Side-chain preferences of a minibinder against a bacterial ester cyclase

A tryptophan stood out at the site on this bacterial ester cyclase as the only strand residue in a surface otherwise built from helices and loops. A helical minibinder of 78 residues was varied against this surface, and each candidate was made from and compared with the incumbent, the best design up to that point. All structures and binding outcomes were predictions drawn from a modeled interface, and none was measured.

Target sequence: MTINEMKRLARQSLELWSSESSGRAEDVFAPDYLNHQEPAAAGGTKGVNLDGWKGIVAECHTAFSDFDVTILTQIAEGDMVATRWQFGATQTGEYLGHPPSGKRATWTGIQIDRFADGKISESWVDWDKYRLFKDLDFLD

Starting binder sequence: SPEEAFRAELRREARRQAREYKEANGPPPLKDPLFLYALYQAARRLVQRLIEKHGDLGVDFAEAAAATQRIMRAELAQ

A model of the two together, with the target as the first chain:
């Protein structure tokens, strides 16, 4: 698998978050995909499988509309791609106990993907929760 | 039924985790968005663990996670 092919699939995985997306997760992610979540707050299972990832995207789309994805920077080495991305979305549903605000937020993050057998086999994601919460006026 | 067993265990485990948190940490900061985000993560992890234990029952993951975090929040608020 070439570096350009890996970068393209990494971009596609992020574009699945877009409100305009018509792509399929199975075209990008391995059936045994593992998404490494942020470190557990307490005693929980690390990471989610592909169905869990789909569930997170679905939860996000109940809280947010007009979800935009912008690819900012990509680097690759070996079987891994790091993608810096920007998300933009409008809070049109309840999120984290806060009623719909109608506010638009823009935040960034980095996703690191490992590839196996022509697909993304696992990912690590870190993203700017402070910017999201600040733009939604969740911080006092 | 298998689905009833899944849902009963999910509720029991959600309440247990919430009670253990309160016992260890005292009153939770239920208006803090970082705490609520961590609670959502805990709910998703619990749902995934029980799906792995019980097998594929066709559970709607997002709905089950939302139900779980509501149970956890209610328990924490007591």
């Amino acid at each position: 698998m070439t570096i350009n092919e890996m970068k393209r699939l990494a971009r596609q995985s992020l574009e699945l978050w877009s409100s305009e997306s018509s792509g399929r997760a199975e075209d990008v992610f391995a059936p045994d995909y593992l998404n490494h979540q942020e470190p557990a707050a307490a005693g929980g299972t690390k990471g989610v499988n592909l169905d869990g990832w789909k569930g997170i995207v679905a939860e996000c789309h109940t809280a947010f509309s007009d979800f935009d994805v912008t690819i900012l920077t990509q680097i690759a080495e070996g079987d891994m791609v790091a993608t810096r991305w920007q998300f933009g979305a409008t809070q049109t549903g309840e999120y984290l106990g806060h009623p719909p605000s109608g506010k638009r937020a823009t935040w960034t993050g980095i996703q690191i993907d490992r590839f196996a057998d022509g697909k993304i086999s696992e990912s690590w994601v870190d993203w700017d929760k402070y910017r999201l919460f600040k733009d939604l006026d969740f911080l006092d | 039924s298998p689905e009833e067993a899944f849902r009963a265990e999910l509720r029991r485990e959600a309440r247990r985790q919430a009670r253990e948190y309160k016992e260890a940490n005292g009153p939770p900061p239920l208006k803090d968005p970082l705490f609520l985000y961590a609670l959502y993560q805990a709910a998703r992890r619990l749902v995934q663990r029980l799906i792995e234990k019980h097998g594929d029952l066709g559970v709607d993951f997002a709905e089950a996670a939302a139900a779980t975090q509501r149970i956890m929040r209610a328990e924490l608020a007591q």

(1) The L34F candidate was predicted to bind better and became the incumbent. On binder helix 2, L34 had rested against target K129 and F133. The phenylalanine kept both and also reached target Y130, suggesting that a broad ring covered this aromatic patch more fully than leucine did.

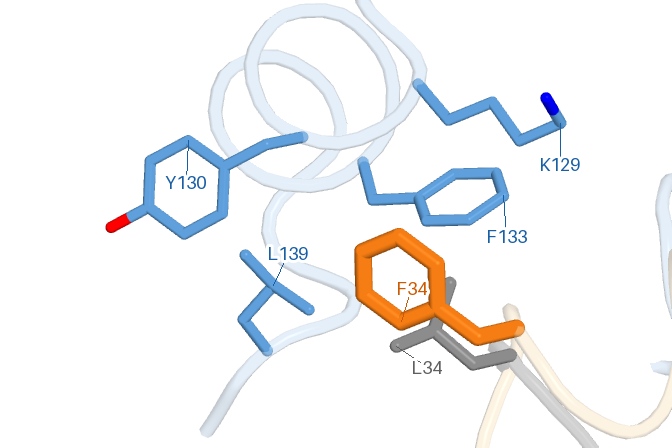
L34F is shown with the old side chain in gray, the new one in orange, and target K129, Y130, F133 and L139 in blue. In every panel, a dashed line is a polar contact in that particular model; the text counts only contacts that most of the models share.

(2) Y37W was strongly disfavored by the calculation. Y37, on binder helix 2, had lain against target L96, W127 and K129, whereas the candidate could not be placed reliably on the target. The larger indole may have fitted this space poorly, but there were no dependable contacts to confirm it.

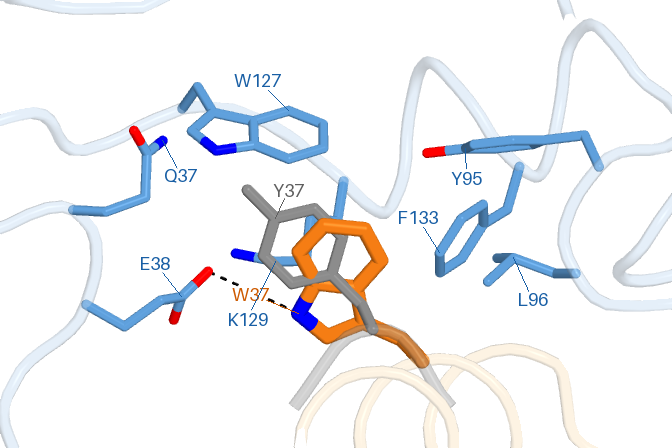
Y37W is shown among target residues including L96, W127 and K129.

(3) Predicted affinity was far lower with Y21L, A38M, R45V and Q48H together. In the incumbent, Y21 on helix 1 and A38 on helix 2 had touched target A41, while binder R45 and Q48 had hydrogen-bonded to the backbone of target E38 and N49, respectively. All four mutations thus faced the same target loop. No trustworthy complex emerged, and the loss could not be assigned to any one of them.

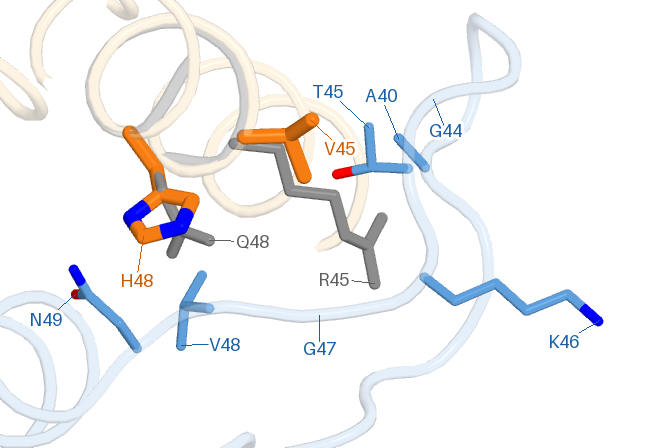
R45V and Q48H are shown with the candidate laid onto the earlier design's pose, beside target A40 and G44 through N49.

(4) With R45Y, the design was predicted to bind far better, and the mutation was carried forward. The arginine had bonded to the backbone of target E38 and leaned on K46. The tyrosine hydrogen-bonded to the backbone of target Q37 and E38 and nestled among Q37, A40, T45, G47 and V48. Nearby, binder A38 gained a backbone-to-backbone bond with target A41, binder Q41 met target A40, and binder Q48 bonded to the backbone of target G47. A rigid ring with a polar tip probably helped seat the whole loop against helix 2.

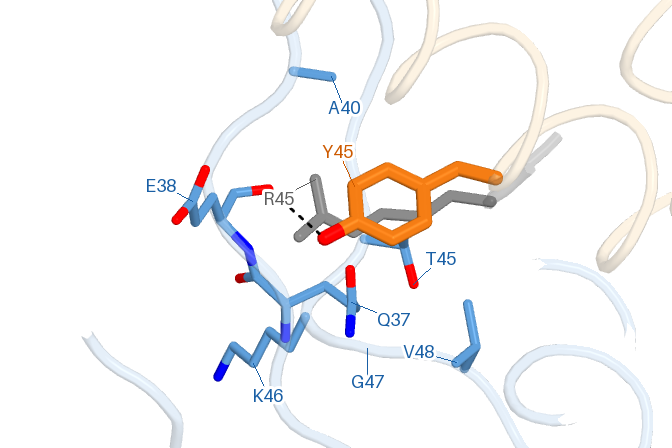
R45Y is shown with target Q37, E38, A40 and T45 through V48.

(5) Y40M left predicted affinity about the same, and the incumbent stayed. Either side chain at this helix 2 position lay against target L96, although binder F34 lost touch with target K129 in the candidate. Nonpolar contact with the leucine apparently did not require a ring.

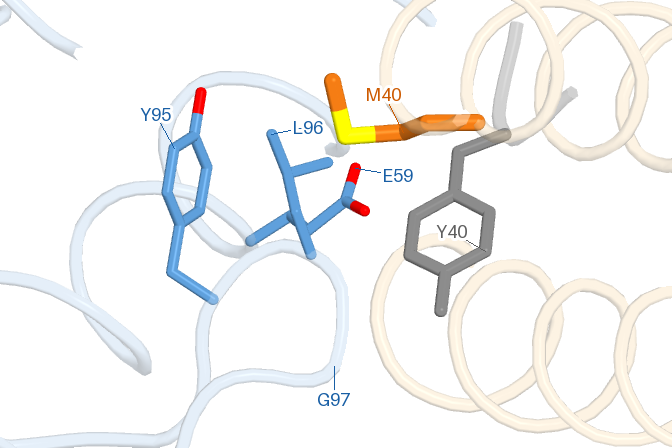
Y40M is shown near target E59, Y95, L96 and G97.

(6) The calculation strongly disfavored the combination of Y21W, Y45F, F61R and A74E. Lacking the hydroxyl, binder F45 made no hydrogen bonds to the loop backbone and instead touched target E38, P39 and K46. Binder W21 lost the hold on target A41 and A42. On helix 3, R61 met target D51 and G52 in place of G52 and G55, and position 74 had no lasting contact before or after. The missing hydroxyl was a plausible cause, but it was not tested alone.

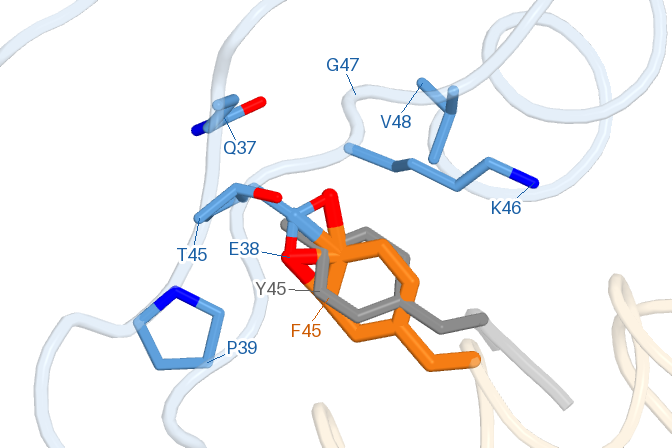
Y45F is shown with target Q37 through P39 and T45 through V48.

(7) R49E was predicted to bind about as well as the incumbent and was not kept. This helix 2 residue grazed target G44 as arginine and target K46 as glutamate, so it probably lay too far toward the rim for its charge to matter. A hydrogen bond from binder Q69 to target E59 disappeared without evident cost.

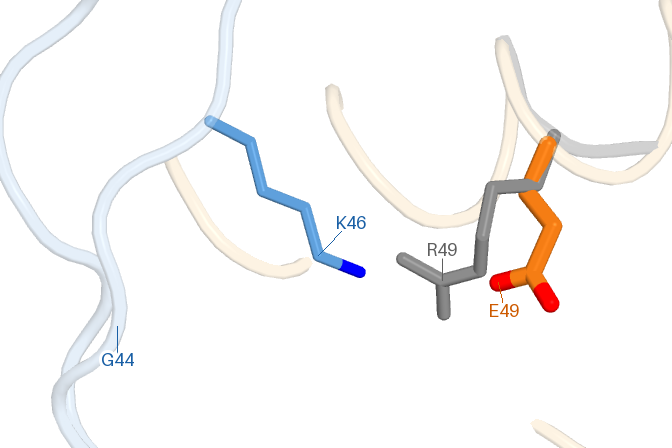
R49E is shown beside target G44 and K46.

(8) Y40M, A62Y, A66Q and Q69F were together favored by the calculation, and all four entered the incumbent. On helix 3, A62 had reached only target A58, whereas Y62 spread across G55, A58, E59 and T62 of the target helix. Binder F69 gave up the glutamine's bond to target E59 and joined binder M40 against target L96, which binder Y37 now touched again. Position 66, previously out of steady contact, brushed target E59. Because Y40M alone had been neutral, the added aromatic surface was a likely source of the gain, though the individual shares were unresolved.

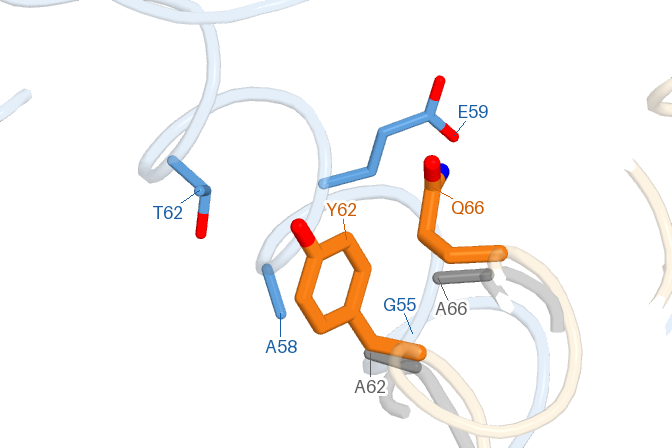
A62Y and A66Q are shown with target G55, A58, E59 and T62.

(9) Predicted affinity was lower with R44N. From helix 2, R44 had lain along target I56 and formed a salt bridge with E59. The short, neutral asparagine only skimmed target V48 and I56, and binder Q41 and Q48 lost their bonds to the backbone of target E38 and G47. New contacts from binder L39 and A42 to target A41 and A42 apparently did not compensate.

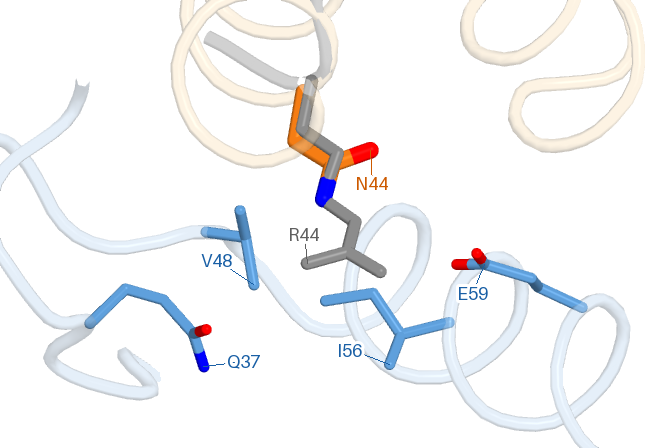
R44N is shown with target Q37, V48, I56 and E59.

(10) A candidate carrying L36I, A38L, Q48T and I51Y, all on helix 2, was predicted to bind far worse. Binder I36 still met target L96, and position 51 stayed at the fringe of target D51. Binder L38, however, touched target E38 and lost the alanine's backbone bond to A41, while binder T48 made none of the glutamine's bonds to target G47 and N49. A loosened grip on the loop seemed the likeliest explanation, without singling out a mutation.

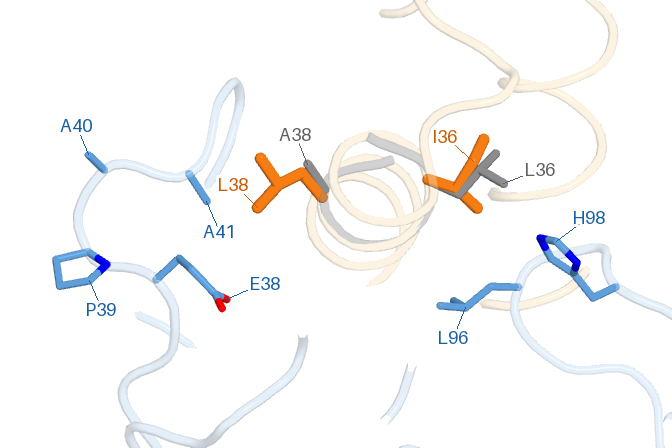
A38L and L36I are shown with target E38 through A41, L96 and H98.

(11) Q41Y was neither favored nor disfavored, so glutamine remained at this helix 2 position. Q41 had hydrogen-bonded to target Q37 and the backbone of E38. The tyrosine kept the first bond and pressed against target Q37, E38 and V48, while binder Y37 gained contacts with target Q37 and E38. These gains may have been offset at target A41, which lost its contacts with binder Y21 and F35 and its backbone bond to binder A38.

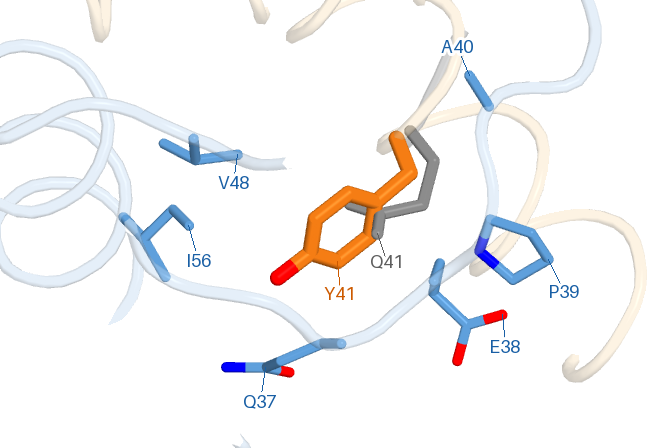
Q41Y is shown with target Q37 through A40, V48 and I56.

(12) The R44K candidate was predicted to bind far worse. Like arginine, lysine touched target I56 and formed a salt bridge with E59, so the direct contacts did not explain why it fared even worse than asparagine. Elsewhere, binder M40 left target L96, binder Q41 lost its bond to the target E38 backbone, and binder Q48 no longer rested on target N49. Positive charge alone was evidently insufficient, and arginine's reach and flat guanidinium group may have helped position the helix.

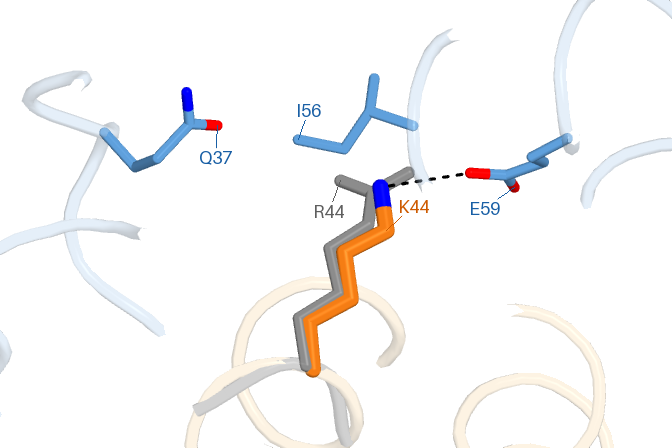
R44K is shown with target Q37, I56 and E59.

(13) Combining Y37D, K53E, Y62A and Q66L lowered predicted affinity. Binder D37 formed a salt bridge with target K129 but gave up L96 and W127, and binder A62 fell short of target T62. Binder L66 settled against target E59, position 53 stayed out of contact, and the hold on target A41 weakened. The new charge pair seemingly did not repay the lost aromatic packing, although no mutation was isolated.

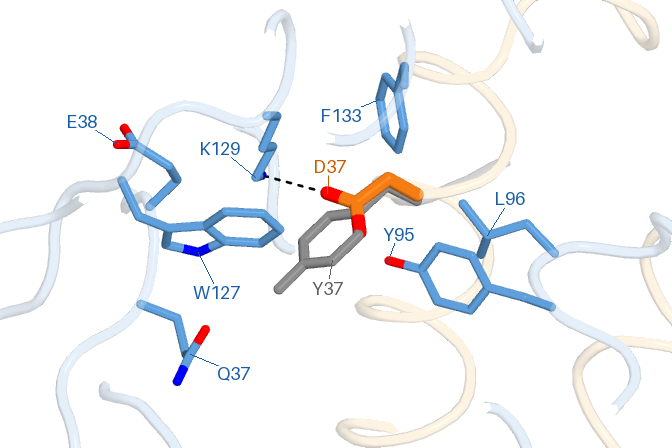
Y37D is shown among target residues including L96, W127 and K129.

(14) Q48R was strongly disfavored by the calculation. The glutamine had hydrogen-bonded to the backbone of target G47 and N49 while lying against V48 and N49, and the arginine merely brushed V48. Contacts with target A41 were also lost, whereas binder Y45 gained target G44 and binder Y62 bonded to target T62. Arginine was probably too long to address the loop backbone from this position.

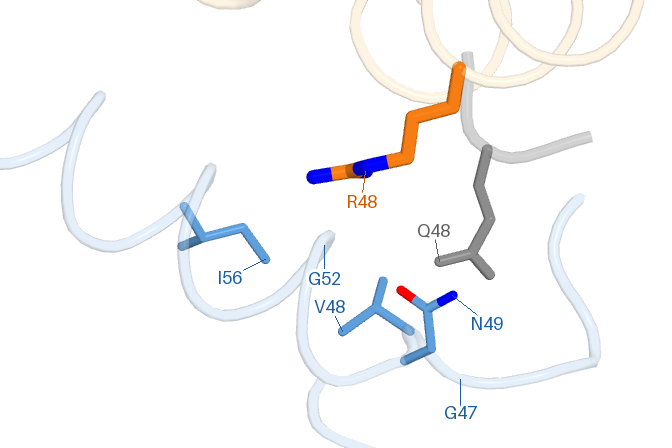
Q48R is shown with target G47, V48, N49, G52 and I56.

(15) F34V, F35M, Y37W and R70K together gave a much lower predicted affinity. The smaller V34 kept target F133 but lost Y130, and binder M35 let go of target A41. On helix 3, K70 only approached target E94, with which arginine had formed a salt bridge. Binder W37 was accommodated this time, against target E38, L96, W127 and K129. Its poor showing alone suggested that it contributed, but the other losses could also have mattered.

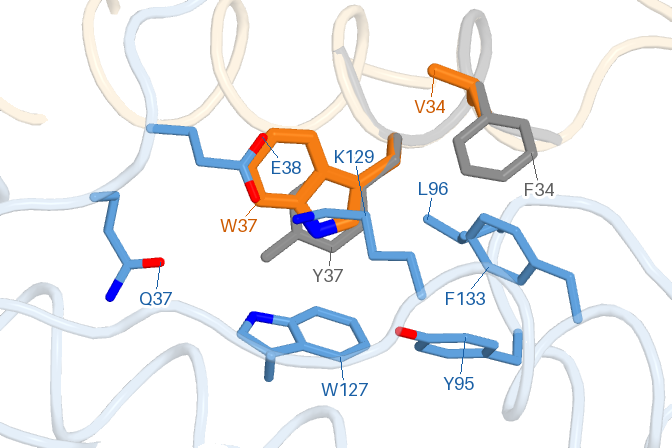
Y37W and F34V are shown with target residues including E38, L96, W127, K129 and F133.

(16) With Y62I, the design was predicted to bind far worse. Of the tyrosine's footprint on target G55, A58, E59 and T62, isoleucine retained only E59, and binder F61 lost target D51. This supported a role for the flat ring. Because the candidate with A62 had suffered less, the branched shape of isoleucine may also have been a hindrance.

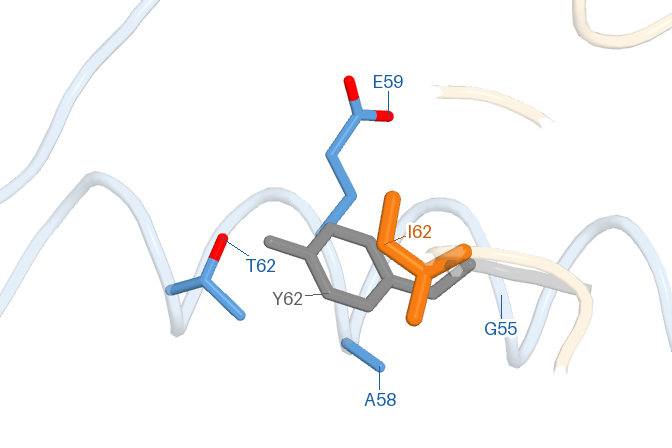
Y62I is shown with target G55, A58, E59 and T62.

(17) Predicted affinity fell sharply with F34K. The phenylalanine had lain against target Y130 and F133, whereas the candidate had no well-defined binding arrangement. A flexible, charged side chain was presumably ill suited to a patch that had accepted leucine and preferred phenylalanine.

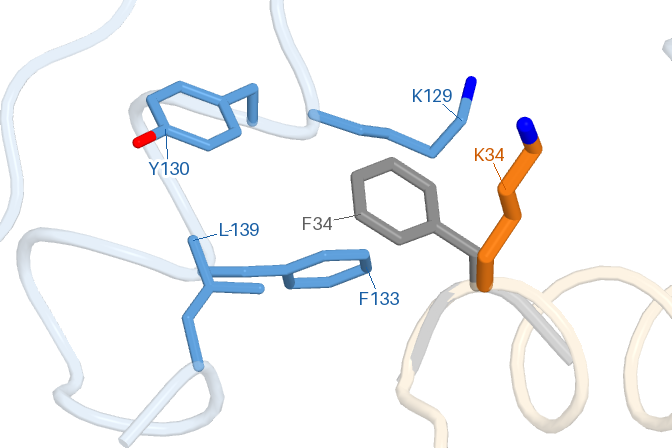
F34K is shown with the candidate laid onto the earlier design's pose, beside target K129, Y130, F133 and L139.

(18) The calculation strongly disfavored Q48E. Glutamate still lay against target V48 and N49 and bonded to the N49 backbone, but the bond to G47 vanished, and binder Y62 lost target A58. Glutamine can both donate and accept hydrogen bonds, whereas charged glutamate only accepts. The loop therefore appeared to need the amide's donor group, and it may also have tolerated the charge poorly.

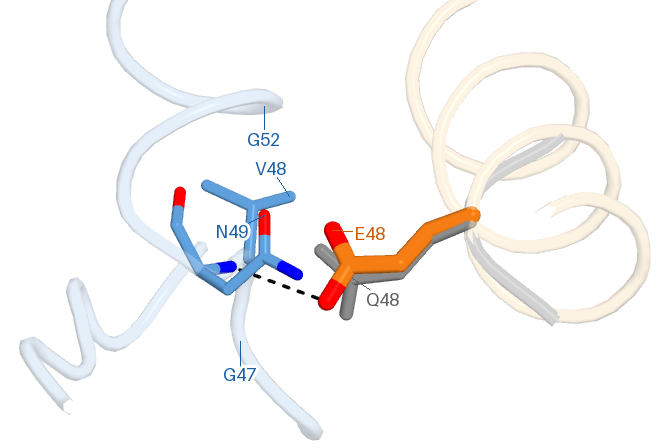
Q48E is shown with target G47, V48, N49 and G52.

(19) Y21W made little difference to predicted affinity and was not adopted. The tyrosine on helix 1 had rested on target A41 and A42, while tryptophan only skimmed A41. This contact seemed dispensable, which suggested that the large loss in candidate 6 arose mainly from its other mutations.

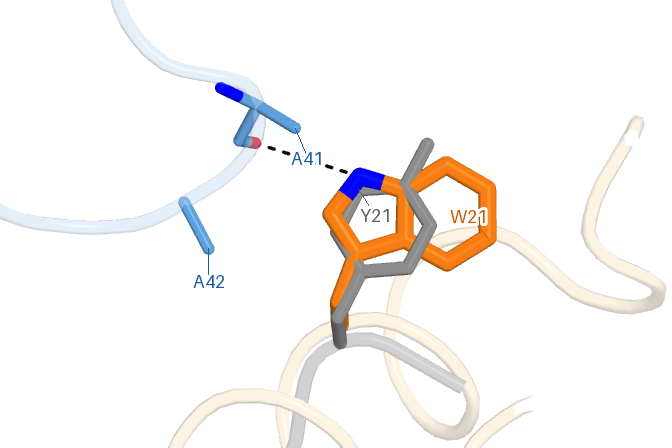
Y21W is shown beside target A41 and A42.

The best design overall was candidate 8, which carried L34F, Y40M, R45Y, A62Y, A66Q and Q69F. It was predicted to bind far better than the start, and its interface was modeled with confidence.

Final binder sequence: SPEEAFRAELRREARRQAREYKEANGPPPLKDPFFLYALMQAARYLVQRLIEKHGDLGVDFYEAAQATFRIMRAELAQ

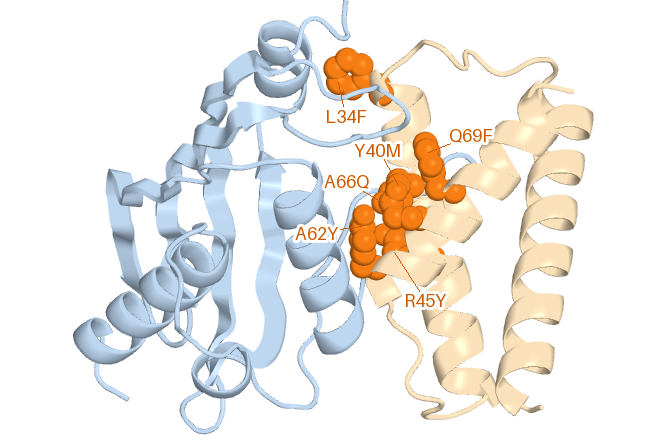
The whole final complex is shown with the target in pale blue, the binder in pale orange, and the side chains that differ from the start as orange spheres.

The predictions favored a binder whose helix 2 held the backbone of the target loop from Q37 to N49. Tyrosine at binder position 45 supplied both a ring and a hydroxyl, glutamine at 48 supplied a neutral amide of suitable length, and a small alanine at 38 lay backbone to backbone with target A41. Beside the loop, arginine at binder position 44 was preferred for spanning target I56 and E59.

Around this center, the calculation favored aromatic side chains of the right size: binder F34 against target Y130 and F133, binder Y37 against target L96, W127 and K129, and binder Y62 along the target helix from G55 to T62. Binder L36, M40 and F69 gave target L96 nonpolar cover, though their separate value was not established. Binder positions 21, 40, 41 and 49 tolerated the single mutations tried.

The predictions argued against lysine at binder position 34, tryptophan at 37, lysine or asparagine at 44, arginine or glutamate at 48, and isoleucine at 62. Chemical resemblance was a poor guide at the central positions, where Y37W, R44K and Q48E each sharply lowered predicted affinity.